Client: What are we binding, and with what? Here are the sequences.
The target, 8-oxo-dGTP diphosphatase from Acidobacteriota, possibly one domain of it: MVAGIIEQDGRVLICQRQACRIFGGKWEFPGGKMRPSETPREALERELREELGAATKIGDLLQIVRHRYAEMSTSVHISFLSAVLEGAPRNLSFQRIVWARRAELPRYDFLAADRGVTSRLVRGEI
The starting minibinder, 74 residues: DRAELEKLLKELMKEIDKLAKKAAKGGKKQKKIAKKFKKQAKKALKKLVKRGASPEELMDEFAEGVFLFSQELQ

In silico complex, binder last:
Amino acid sequence: MVAGIIEQDGRVLICQRQACRIFGGKWEFPGGKMRPSETPREALERELREELGAATKIGDLLQIVRHRYAEMSTSVHISFLSAVLEGAPRNLSFQRIVWARRAELPRYDFLAADRGVTSRLVRGEI
Amino acid sequence: DRAELEKLLKELMKEIDKLAKKAAKGGKKQKKIAKKFKKQAKKALKKLVKRGASPEELMDEFAEGVFLFSQELQ
């Protein structure tokens, strides 16, 4: 899986999951599942276009969050990449989208998978 | 076919129950997380089936939900 850290004009783009989704109403960074034929960059470009209607420039890999759970028979990870939108985002997939200052991130009920990244953003580590 | 999708839904709902029951043994926090996952996962998958989603869409939502659940349990 891939997710985009998009920071522009001192604000980070964050997204609220649709209420109908598993863990609906929680907050996350935009992104999604990689296809077998895609690089992480290609996957994130496609996901951001689908979810936000925006072309993007994909930057550096910032963090990987990994988990292995034996009962689920898979090893799963999220690659967090920096990205820049080439235009204004449209909300095509989320309950809400918000441009939030780093200091504001702790006010949002993020998925556990994203909290490591939010903490590092707040501390200036990425 | 709708009948195959309903059969898949039933199988996934059984798997959700198993995962939630196992996680609940981990303590009070895990029990609360497992209860929320079970409720939300069943609701989300039922809604996808009602909307005529593909088996692939149903499996993708389930797989993502399980991953997110595993992260909440840590």
How does the starting design sit?

Consultant: As three helices, with the second and third doing most of the work. Nobody has measured binding here; the structures and the effects of every change are computed by a structure prediction model. On helix 2, the binder's Phe37, Ala41 and Ala44 line up along the target's Phe23, Ile22 and Arg21. On helix 3, the binder's Asp60, Glu61 and Glu64 form salt bridges with the target's Lys33, Arg21 and Arg17, Glu64 reaching Arg21 as well. Further along, Phe67 lies against target Val76 and Ile78, Phe69 against Phe23, and Glu72 pairs with Arg115. Helix 1 contributes mainly Lys22, which pairs with target Glu71.

Client: Take the first variant, p.Lys46Arg with p.Val66Ala. What do those positions touch?

Consultant: Very little. Lys46 on helix 2 has no steady contact with the target, and Val66 on helix 3 only grazes target Met72. Even so, this variant is expected to be a stronger binder, and it becomes the working design. Arg46 still has no steady partner, and Ala66 lightly touches Tyr69. The binder's Phe67 also gains target His77. These small changes don't really explain the gain, and the two substitutions can't be separated.

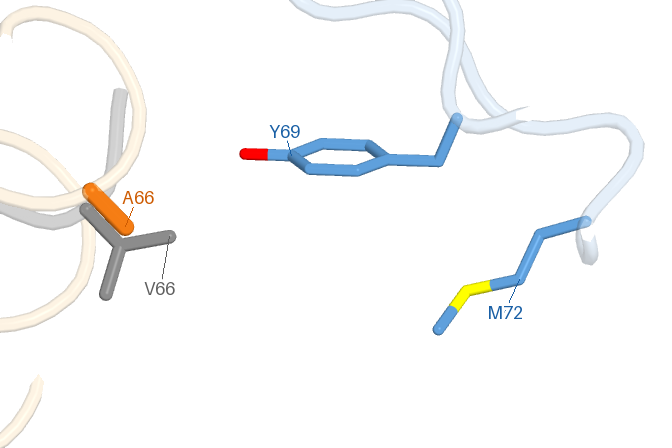
Close-up of p.Val66Ala, with the old side chain gray, the new one orange, and target residues Tyr69 and Met72 blue. Only one of the repeated predictions is pictured each time, with dashes for its possible hydrogen bonds; some don't hold up in repeat predictions, and the text doesn't count them.

Client: Next, three substitutions on helix 3: p.Phe67Leu, p.Leu68Val and p.Gln71Arg.

Consultant: In the working design, Phe67 touches target His67, Val76, His77 and Ile78; Leu68 touches Phe23 and Leu111; Gln71 rests on Ala112 and Ala113. Predicted affinity falls with this variant, so the working design stays. The binder settles in a shifted pose. Arg71 gains salt bridges with target Glu28 and Asp114 but comes near Arg17, another positive charge. Leu67 now meets Met1 and Lys33 instead of its old partners. A likely factor is the loss of the large aromatic ring at 67, though three substitutions moved together.

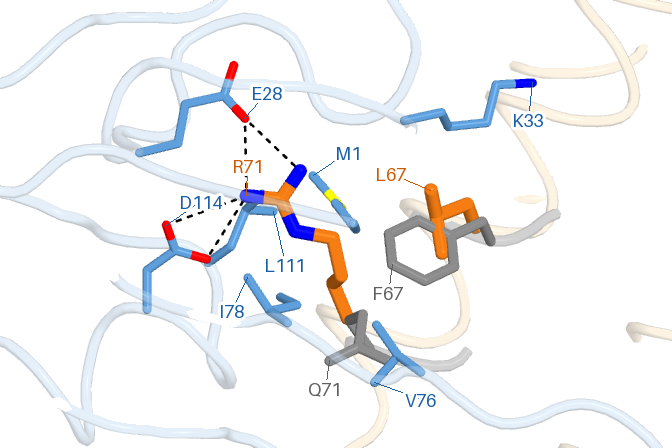
The variant with p.Phe67Leu and p.Gln71Arg, the old binder laid onto the new pose, near target residues Met1, Glu28, Lys33, Val76, Ile78, Leu111 and Asp114.

Client: What about making things greasier, with p.Gln40Met, p.Ala44Ile and p.Glu72Val?

Consultant: Gln40 on helix 2 just brushes target Phe23, and Ala44 sits against Arg21 and Ile22. Glu72, near the end of helix 3, has a salt bridge with Arg115 and a side-chain hydrogen bond to the backbone of Ala112. The variant is expected to be a weaker binder and is set aside. Met40 and Ile44 do pick up extra target contacts, Ile22 and Cys20 respectively. Val72 keeps only Phe23; having no charge, it can't pair with Arg115, which probably costs something.

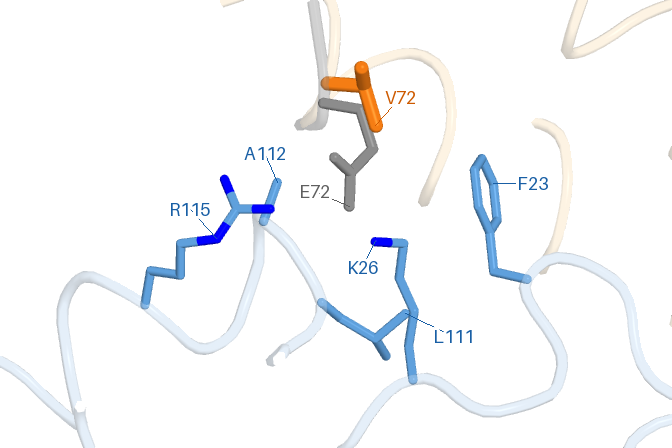
Close-up of p.Glu72Val, with target residues Phe23, Lys26, Leu111, Ala112 and Arg115.

Client: And p.Lys22Arg, p.Phe37Lys and p.Asp60Ser together?

Consultant: Lys22 pairs with target Glu71, Phe37 lies on Ile22 and Phe23, and Asp60 pairs with Lys33. Here predicted affinity falls sharply, and the working design is unchanged. The model can't place this variant reliably, so there are no new contacts to read. My inference is that a charged lysine suits the greasy surface of Ile22 and Phe23 poorly, but the share of each substitution is unknown.

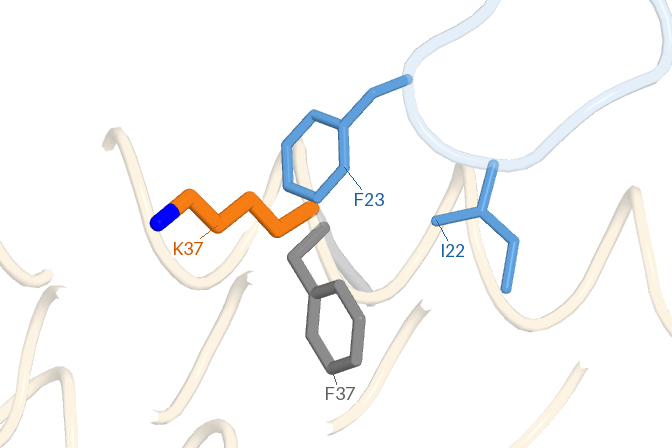
Close-up of p.Phe37Lys, the variant laid onto the earlier design's pose, with target residues Ile22 and Phe23.

Client: Try helix 3 again: p.Asp60Ser, p.Glu64Tyr and p.Phe67Ile.

Consultant: Asp60 holds its salt bridge to target Lys33. Glu64 bridges Arg17 and Arg21 and touches Met1, despite having Glu28, a like charge, nearby. Phe67 covers His67, Val76, His77 and Ile78. The variant is expected to be a much weaker binder, so nothing carries forward. Ser60 still touches Lys33, Tyr64 keeps only Met1, and Ile67 keeps only His67 and Val76. The pose also shifts, and Glu61 loses its contacts with Arg21 and Ile22. Two acids facing basic target residues are gone, which likely hurts.

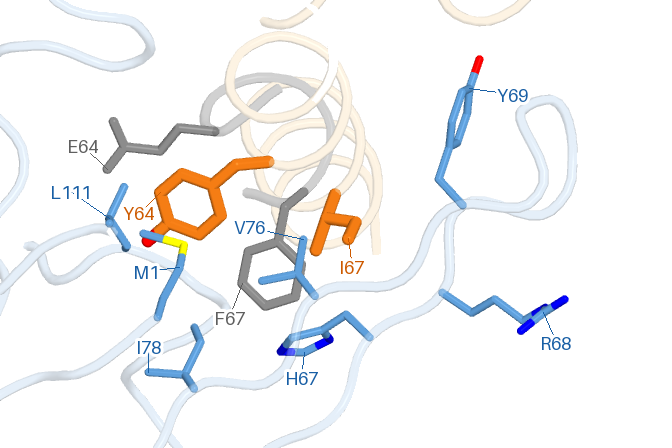
Close-up of p.Phe67Ile and p.Glu64Tyr, with target residues Met1, His67, Arg68, Tyr69, Val76, Ile78 and Leu111.

Client: Then p.Arg51Ile, p.Glu61Arg and p.Phe69Leu?

Consultant: Arg51, on helix 2, grazes target Cys20. Glu61 pairs with Arg21, touches Ile22 and hydrogen-bonds to that residue's backbone through its side chain. Phe69 lies on Phe23. A steep drop in predicted affinity follows, and the working design stands. Ile51 has no steady contact, Leu69 still reaches Phe23, and Arg61 keeps only Ile22. The plainest suspect is charge: an arginine at 61 can't pair with target Arg21 and would tend to repel it.

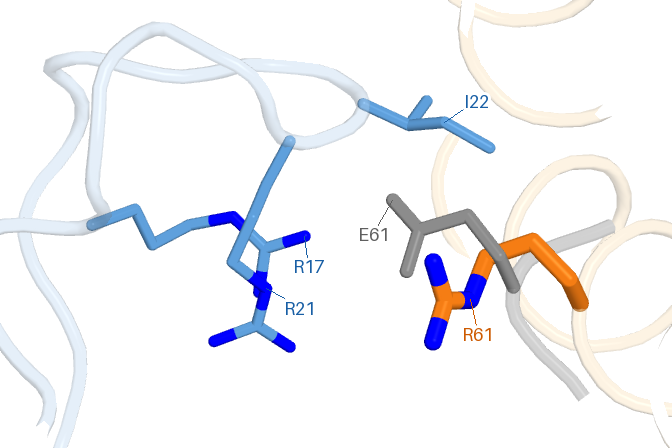
Close-up of p.Glu61Arg, with target residues Arg17, Arg21 and Ile22.

Client: Would bulk behave differently, as in p.Phe37Trp, p.Glu64Trp and p.Gln71Leu?

Consultant: The old residues are familiar: Phe37 on target Ile22 and Phe23, Glu64 bridging Arg17 and Arg21, Gln71 on Ala112 and Ala113. This variant, too, is expected to be a far weaker binder and is dropped. Trp37 keeps Phe23 but not Ile22. Trp64 gains Val76 and Ile78 while giving up both salt bridges, and Leu71 touches what Gln71 did. Losing the negative charge at 64 is a reasonable explanation, though not an isolated one.

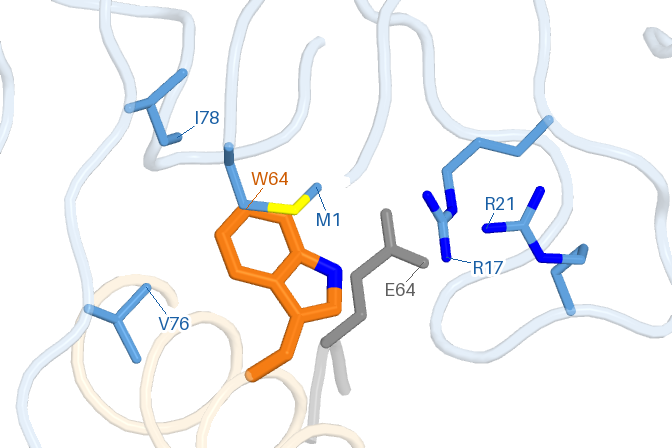
Close-up of p.Glu64Trp, with target residues Met1, Arg17, Arg21, Val76 and Ile78.

Client: Now p.Ala41Gly on helix 2 with p.Phe69Pro on helix 3.

Consultant: Ala41 sits on target Ile22, and Phe69 on Phe23. Predicted affinity falls a long way, leaving the working design as it is. No dependable placement comes out, so the new contacts are unknown. Both glycine and proline tend to destabilize helices, so the binder's own fold may suffer as much as its contacts.

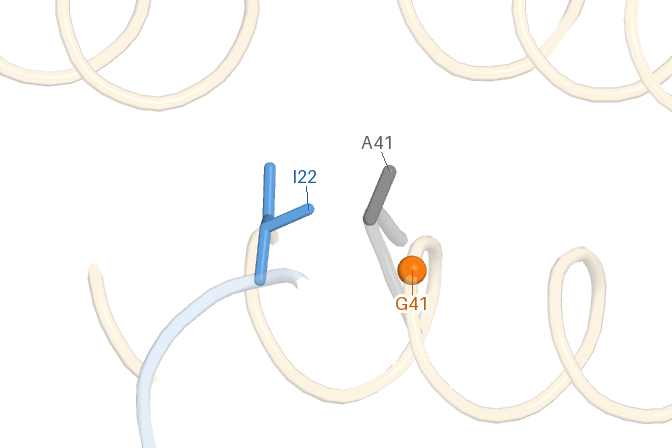
Close-up of p.Ala41Gly, with target residue Ile22.

Client: Next, p.Leu68Met, p.Ser70Ile and p.Glu72Trp.

Consultant: Leu68 touches target Phe23 and Leu111, Ser70 hydrogen-bonds to His67, and Glu72 pairs with Arg115 and bonds to the backbone of Ala112. The variant is expected to be a much weaker binder; the working design remains. Met68 keeps both of its neighbors. Ile70 trades His67 for Met72, Thr74 and Val76, and Trp72 retains only Phe23. Polar links at 70 and 72 are lost to side chains that can't replace them, a probable cause.

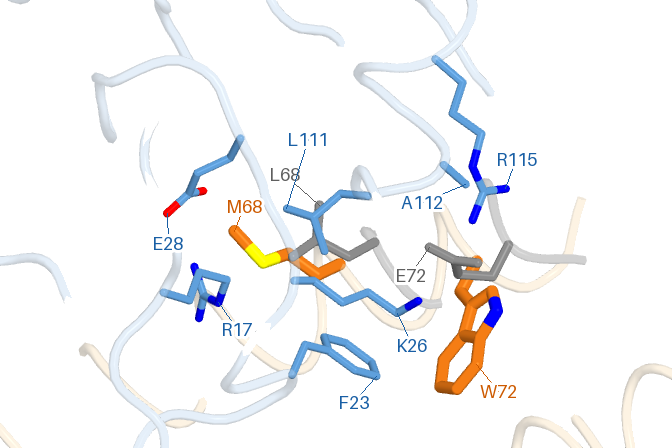
Close-up of p.Leu68Met and p.Glu72Trp, with target residues Arg17, Phe23, Lys26, Glu28, Leu111, Ala112 and Arg115.

Client: What of p.Gln40Asn, p.Ala63Asn and p.Leu68His?

Consultant: Gln40 brushes target Phe23, Ala63 on helix 3 has no steady contact, and Leu68 lies on Phe23 and Leu111. This time predicted affinity rises, and the variant becomes the working design. Asn40 loses its light touch, Asn63 grazes Met72, and His68 holds the same two neighbors as leucine did. Elsewhere, Phe67 adds Ala113, and the side chain of Gln71 hydrogen-bonds to the backbone of Arg66. The contacts don't show which substitution matters most.

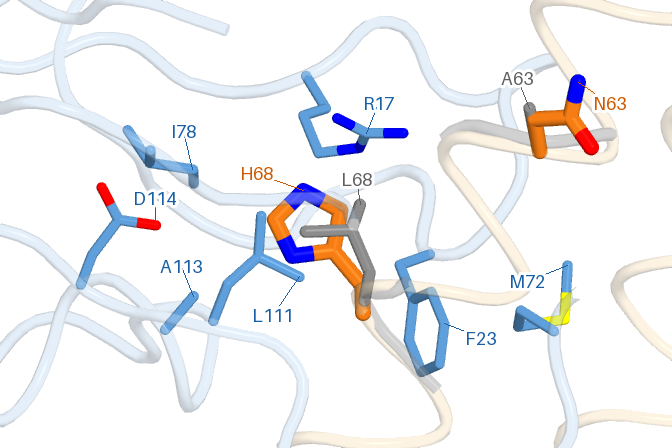
Close-up of p.Leu68His and p.Ala63Asn, with target residues Arg17, Phe23, Met72, Ile78, Leu111, Ala113 and Asp114.

Client: From that new working design, p.Phe37Leu, p.Phe62Asp and p.Phe67Val?

Consultant: Phe37 still covers target Ile22 and Phe23, and Phe62 on helix 3 lightly touches Ile22 and Met72. Phe67 now reaches a broad patch: Met1, Val65, Arg66, His67, Val76, His77, Ile78 and Ala113. The variant is expected to be a far weaker binder and goes no further. Its pose is too uncertain to interpret. Three aromatic rings disappear at once, and the smaller or charged replacements probably cover this greasy surface less well.

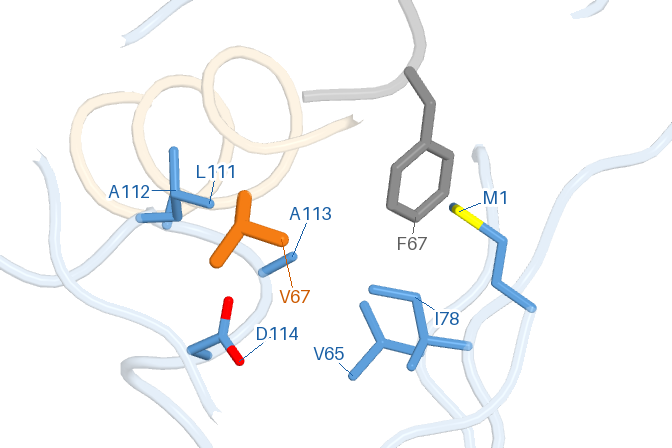
Close-up of p.Phe67Val, the variant laid onto the earlier design's pose, with target residues Met1, Val65, Ile78, Leu111, Ala112, Ala113 and Asp114.

Client: And helix 2 alone: p.Ala44Gly, p.Leu45Phe and p.Lys47Asn?

Consultant: Ala44 sits on target Arg21 and Ile22, Leu45 skims Ile22, and Lys47 lies against Cys20. Predicted affinity drops heavily, so the working design holds. Gly44 is left with a faint touch on Cys20, Phe45 gains a firmer hold on Ile22, and Asn47 only skims Cys20. Glycine offers no side chain for contact and loosens helices, which may be part of it.

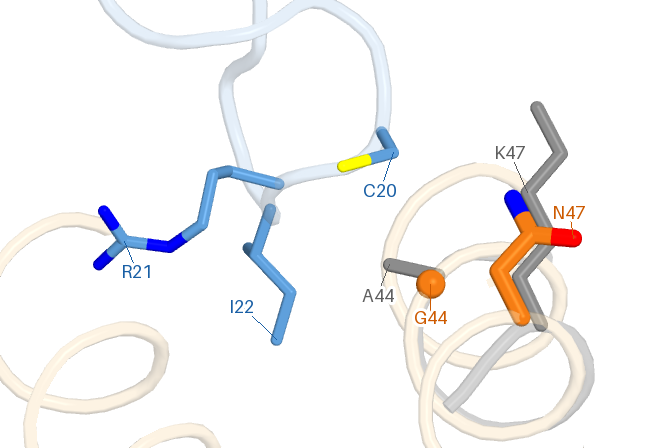
Close-up of p.Ala44Gly and p.Lys47Asn, with target residues Cys20, Arg21 and Ile22.

Client: How about p.Lys22Glu, p.Leu48Met and p.Gln71Asn?

Consultant: Lys22 pairs with target Glu71. Leu48, on helix 2, has no steady contact, while Gln71 touches Ala112 and Ala113 and hydrogen-bonds to the backbone of Arg66. Predicted affinity is essentially unchanged, and the working design is kept. Glu22 has no steady contact, as expected for an acid opposite an acid. Met48 has none either, and Asn71 keeps only Ala113. Glu61 gains a salt bridge with Arg17, which may offset some of the loss.

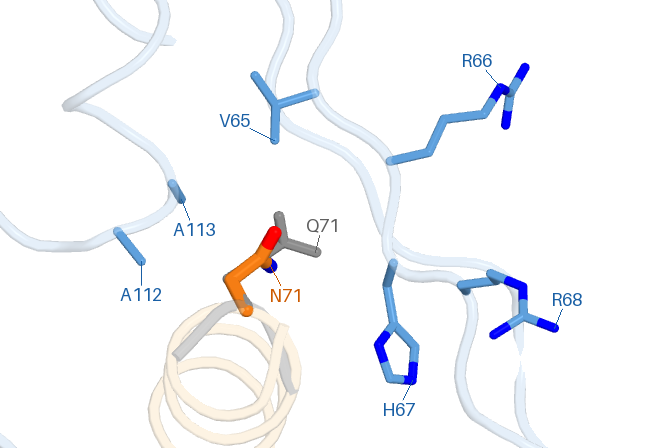
Close-up of p.Gln71Asn, with target residues Val65, Arg66, His67, Arg68, Ala112 and Ala113.

Client: Then p.Asp60Gln with p.Phe69Trp?

Consultant: Asp60 contacts target Lys33 and forms a salt bridge with it; Phe69 lies on Phe23. This pair is expected to make a weaker binder, and the working design stays put. Gln60 still touches Lys33 but, being neutral, can't form the salt bridge, a likely part of the cost. Trp69 still reaches Phe23. Elsewhere, Phe37 loses Ile22 and Ser70 loses its hydrogen bond to His67.

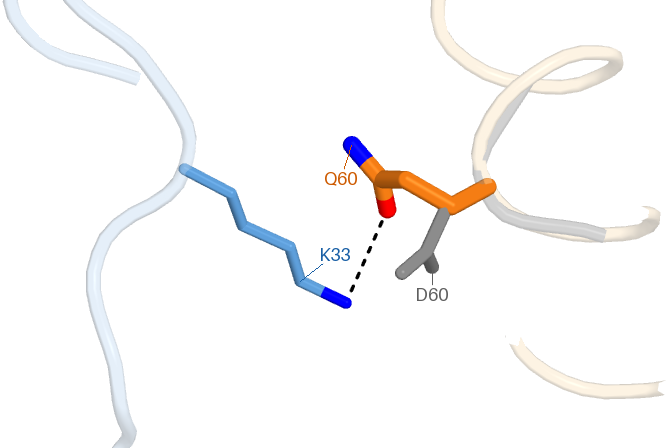
Close-up of p.Asp60Gln, with target residue Lys33.

Client: What about p.Ala44Val, p.Arg51Asn and p.Glu61Arg?

Consultant: Ala44 rests on target Arg21 and Ile22, Arg51 grazes Cys20, and Glu61 pairs with Arg21 and bonds to the backbone of Ile22. Predicted affinity plunges, and the variant is discarded. The model finds no trustworthy pose for it. Placing a positive charge at 61 near target Arg21 is again the simplest suspect, but the trio isn't separable.

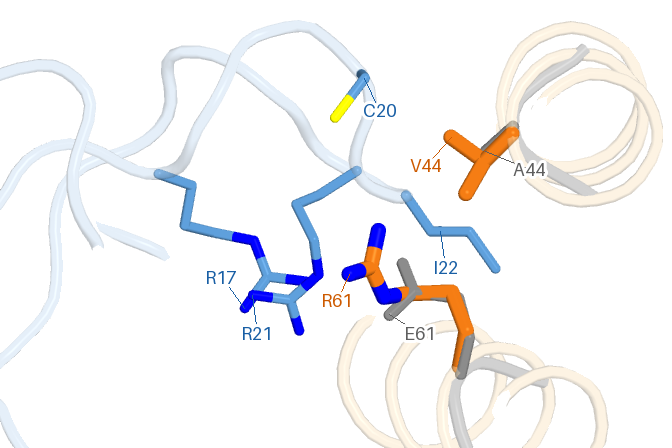
Close-up of p.Glu61Arg and p.Ala44Val, the variant laid onto the earlier design's pose, with target residues Arg17, Cys20, Arg21 and Ile22.

Client: And p.Leu45Ala, p.Glu61Val and p.Glu64Arg?

Consultant: Leu45 skims target Ile22, Glu61 pairs with Arg21, and Glu64 pairs with both Arg17 and Arg21. The variant is expected to be a far weaker binder, so the working design is retained. Again no reliable pose emerges. One acid becomes neutral and the other turns positive beside two target arginines, so lost attraction and added repulsion are the likely reasons.

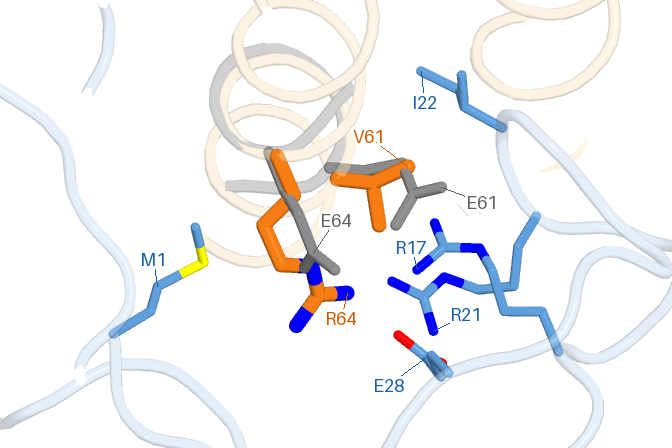
Close-up of p.Glu64Arg and p.Glu61Val, the variant laid onto the earlier design's pose, with target residues Met1, Arg17, Arg21, Ile22 and Glu28.

Client: Finally, p.Leu48Met and p.Gln71Asn without the change at 22?

Consultant: Leu48 has no steady contact; Gln71 touches target Ala112 and Ala113 and bonds to the backbone of Arg66. Predicted affinity barely moves, and the working design is kept. Met48 remains without a steady partner, and Asn71 keeps both alanines but loses the bond to Arg66. That bond therefore looks dispensable. Since adding p.Lys22Glu to this pair also makes little difference, the Lys22 salt bridge seems to matter little too.

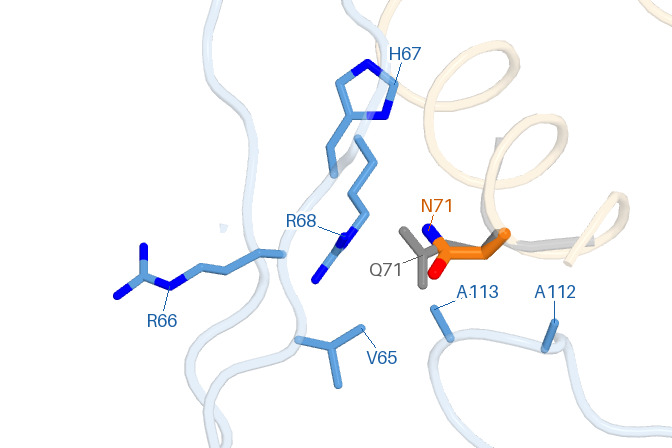
Close-up of p.Gln71Asn, with target residues Val65, Arg66, His67, Arg68, Ala112 and Ala113.

Client: So which design comes out best?

Consultant: The one carrying p.Lys46Arg, p.Val66Ala, p.Gln40Asn, p.Ala63Asn and p.Leu68His. It is predicted to bind far more strongly than the starting design.
The final design: DRAELEKLLKELMKEIDKLAKKAAKGGKKQKKIAKKFKKNAKKALRKLVKRGASPEELMDEFNEGAFHFSQELQ

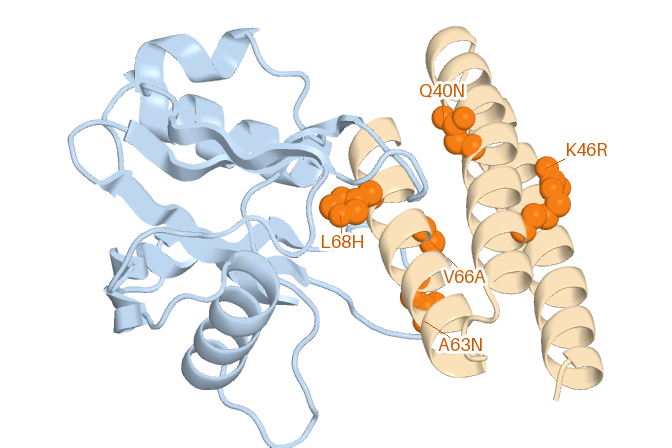
The whole final complex, target pale blue and binder pale orange, with the side chains that differ from the start shown as orange spheres.

Client: What does this target want from a binder?

Consultant: The predictions favor acids facing its basic residues: Asp60 toward Lys33, Glu61 toward Arg21, Glu64 toward Arg17 and Arg21, and Glu72 toward Arg115. Every variant that neutralizes or reverses one of these is expected to bind more weakly, though always with other substitutions present.

They also favor phenylalanine at 37, over target Ile22 and Phe23, at 67, over the patch around Val76 and Ile78, and at 69, on Phe23. No replacement tried at these positions comes out ahead, tryptophan at 37 and 69 included, but none is tested alone. Small alanines at 41 and 44 suit the closely packed helix 2; glycine at either, or a bulkier residue at 44, appears only in weaker variants.

There is freedom elsewhere. Position 68 accepts histidine in the best design, while 22 and 71 tolerate some changes: Glu22 and Asn71 cost little, whereas variants with Arg22, or with arginine or leucine at 71, fare worse in mixed company. What to avoid, then, is positive charge at 61 or 64, lost acids along helix 3, and trading the key aromatics for smaller side chains. An added contact is no guarantee either: several weaker variants gain some.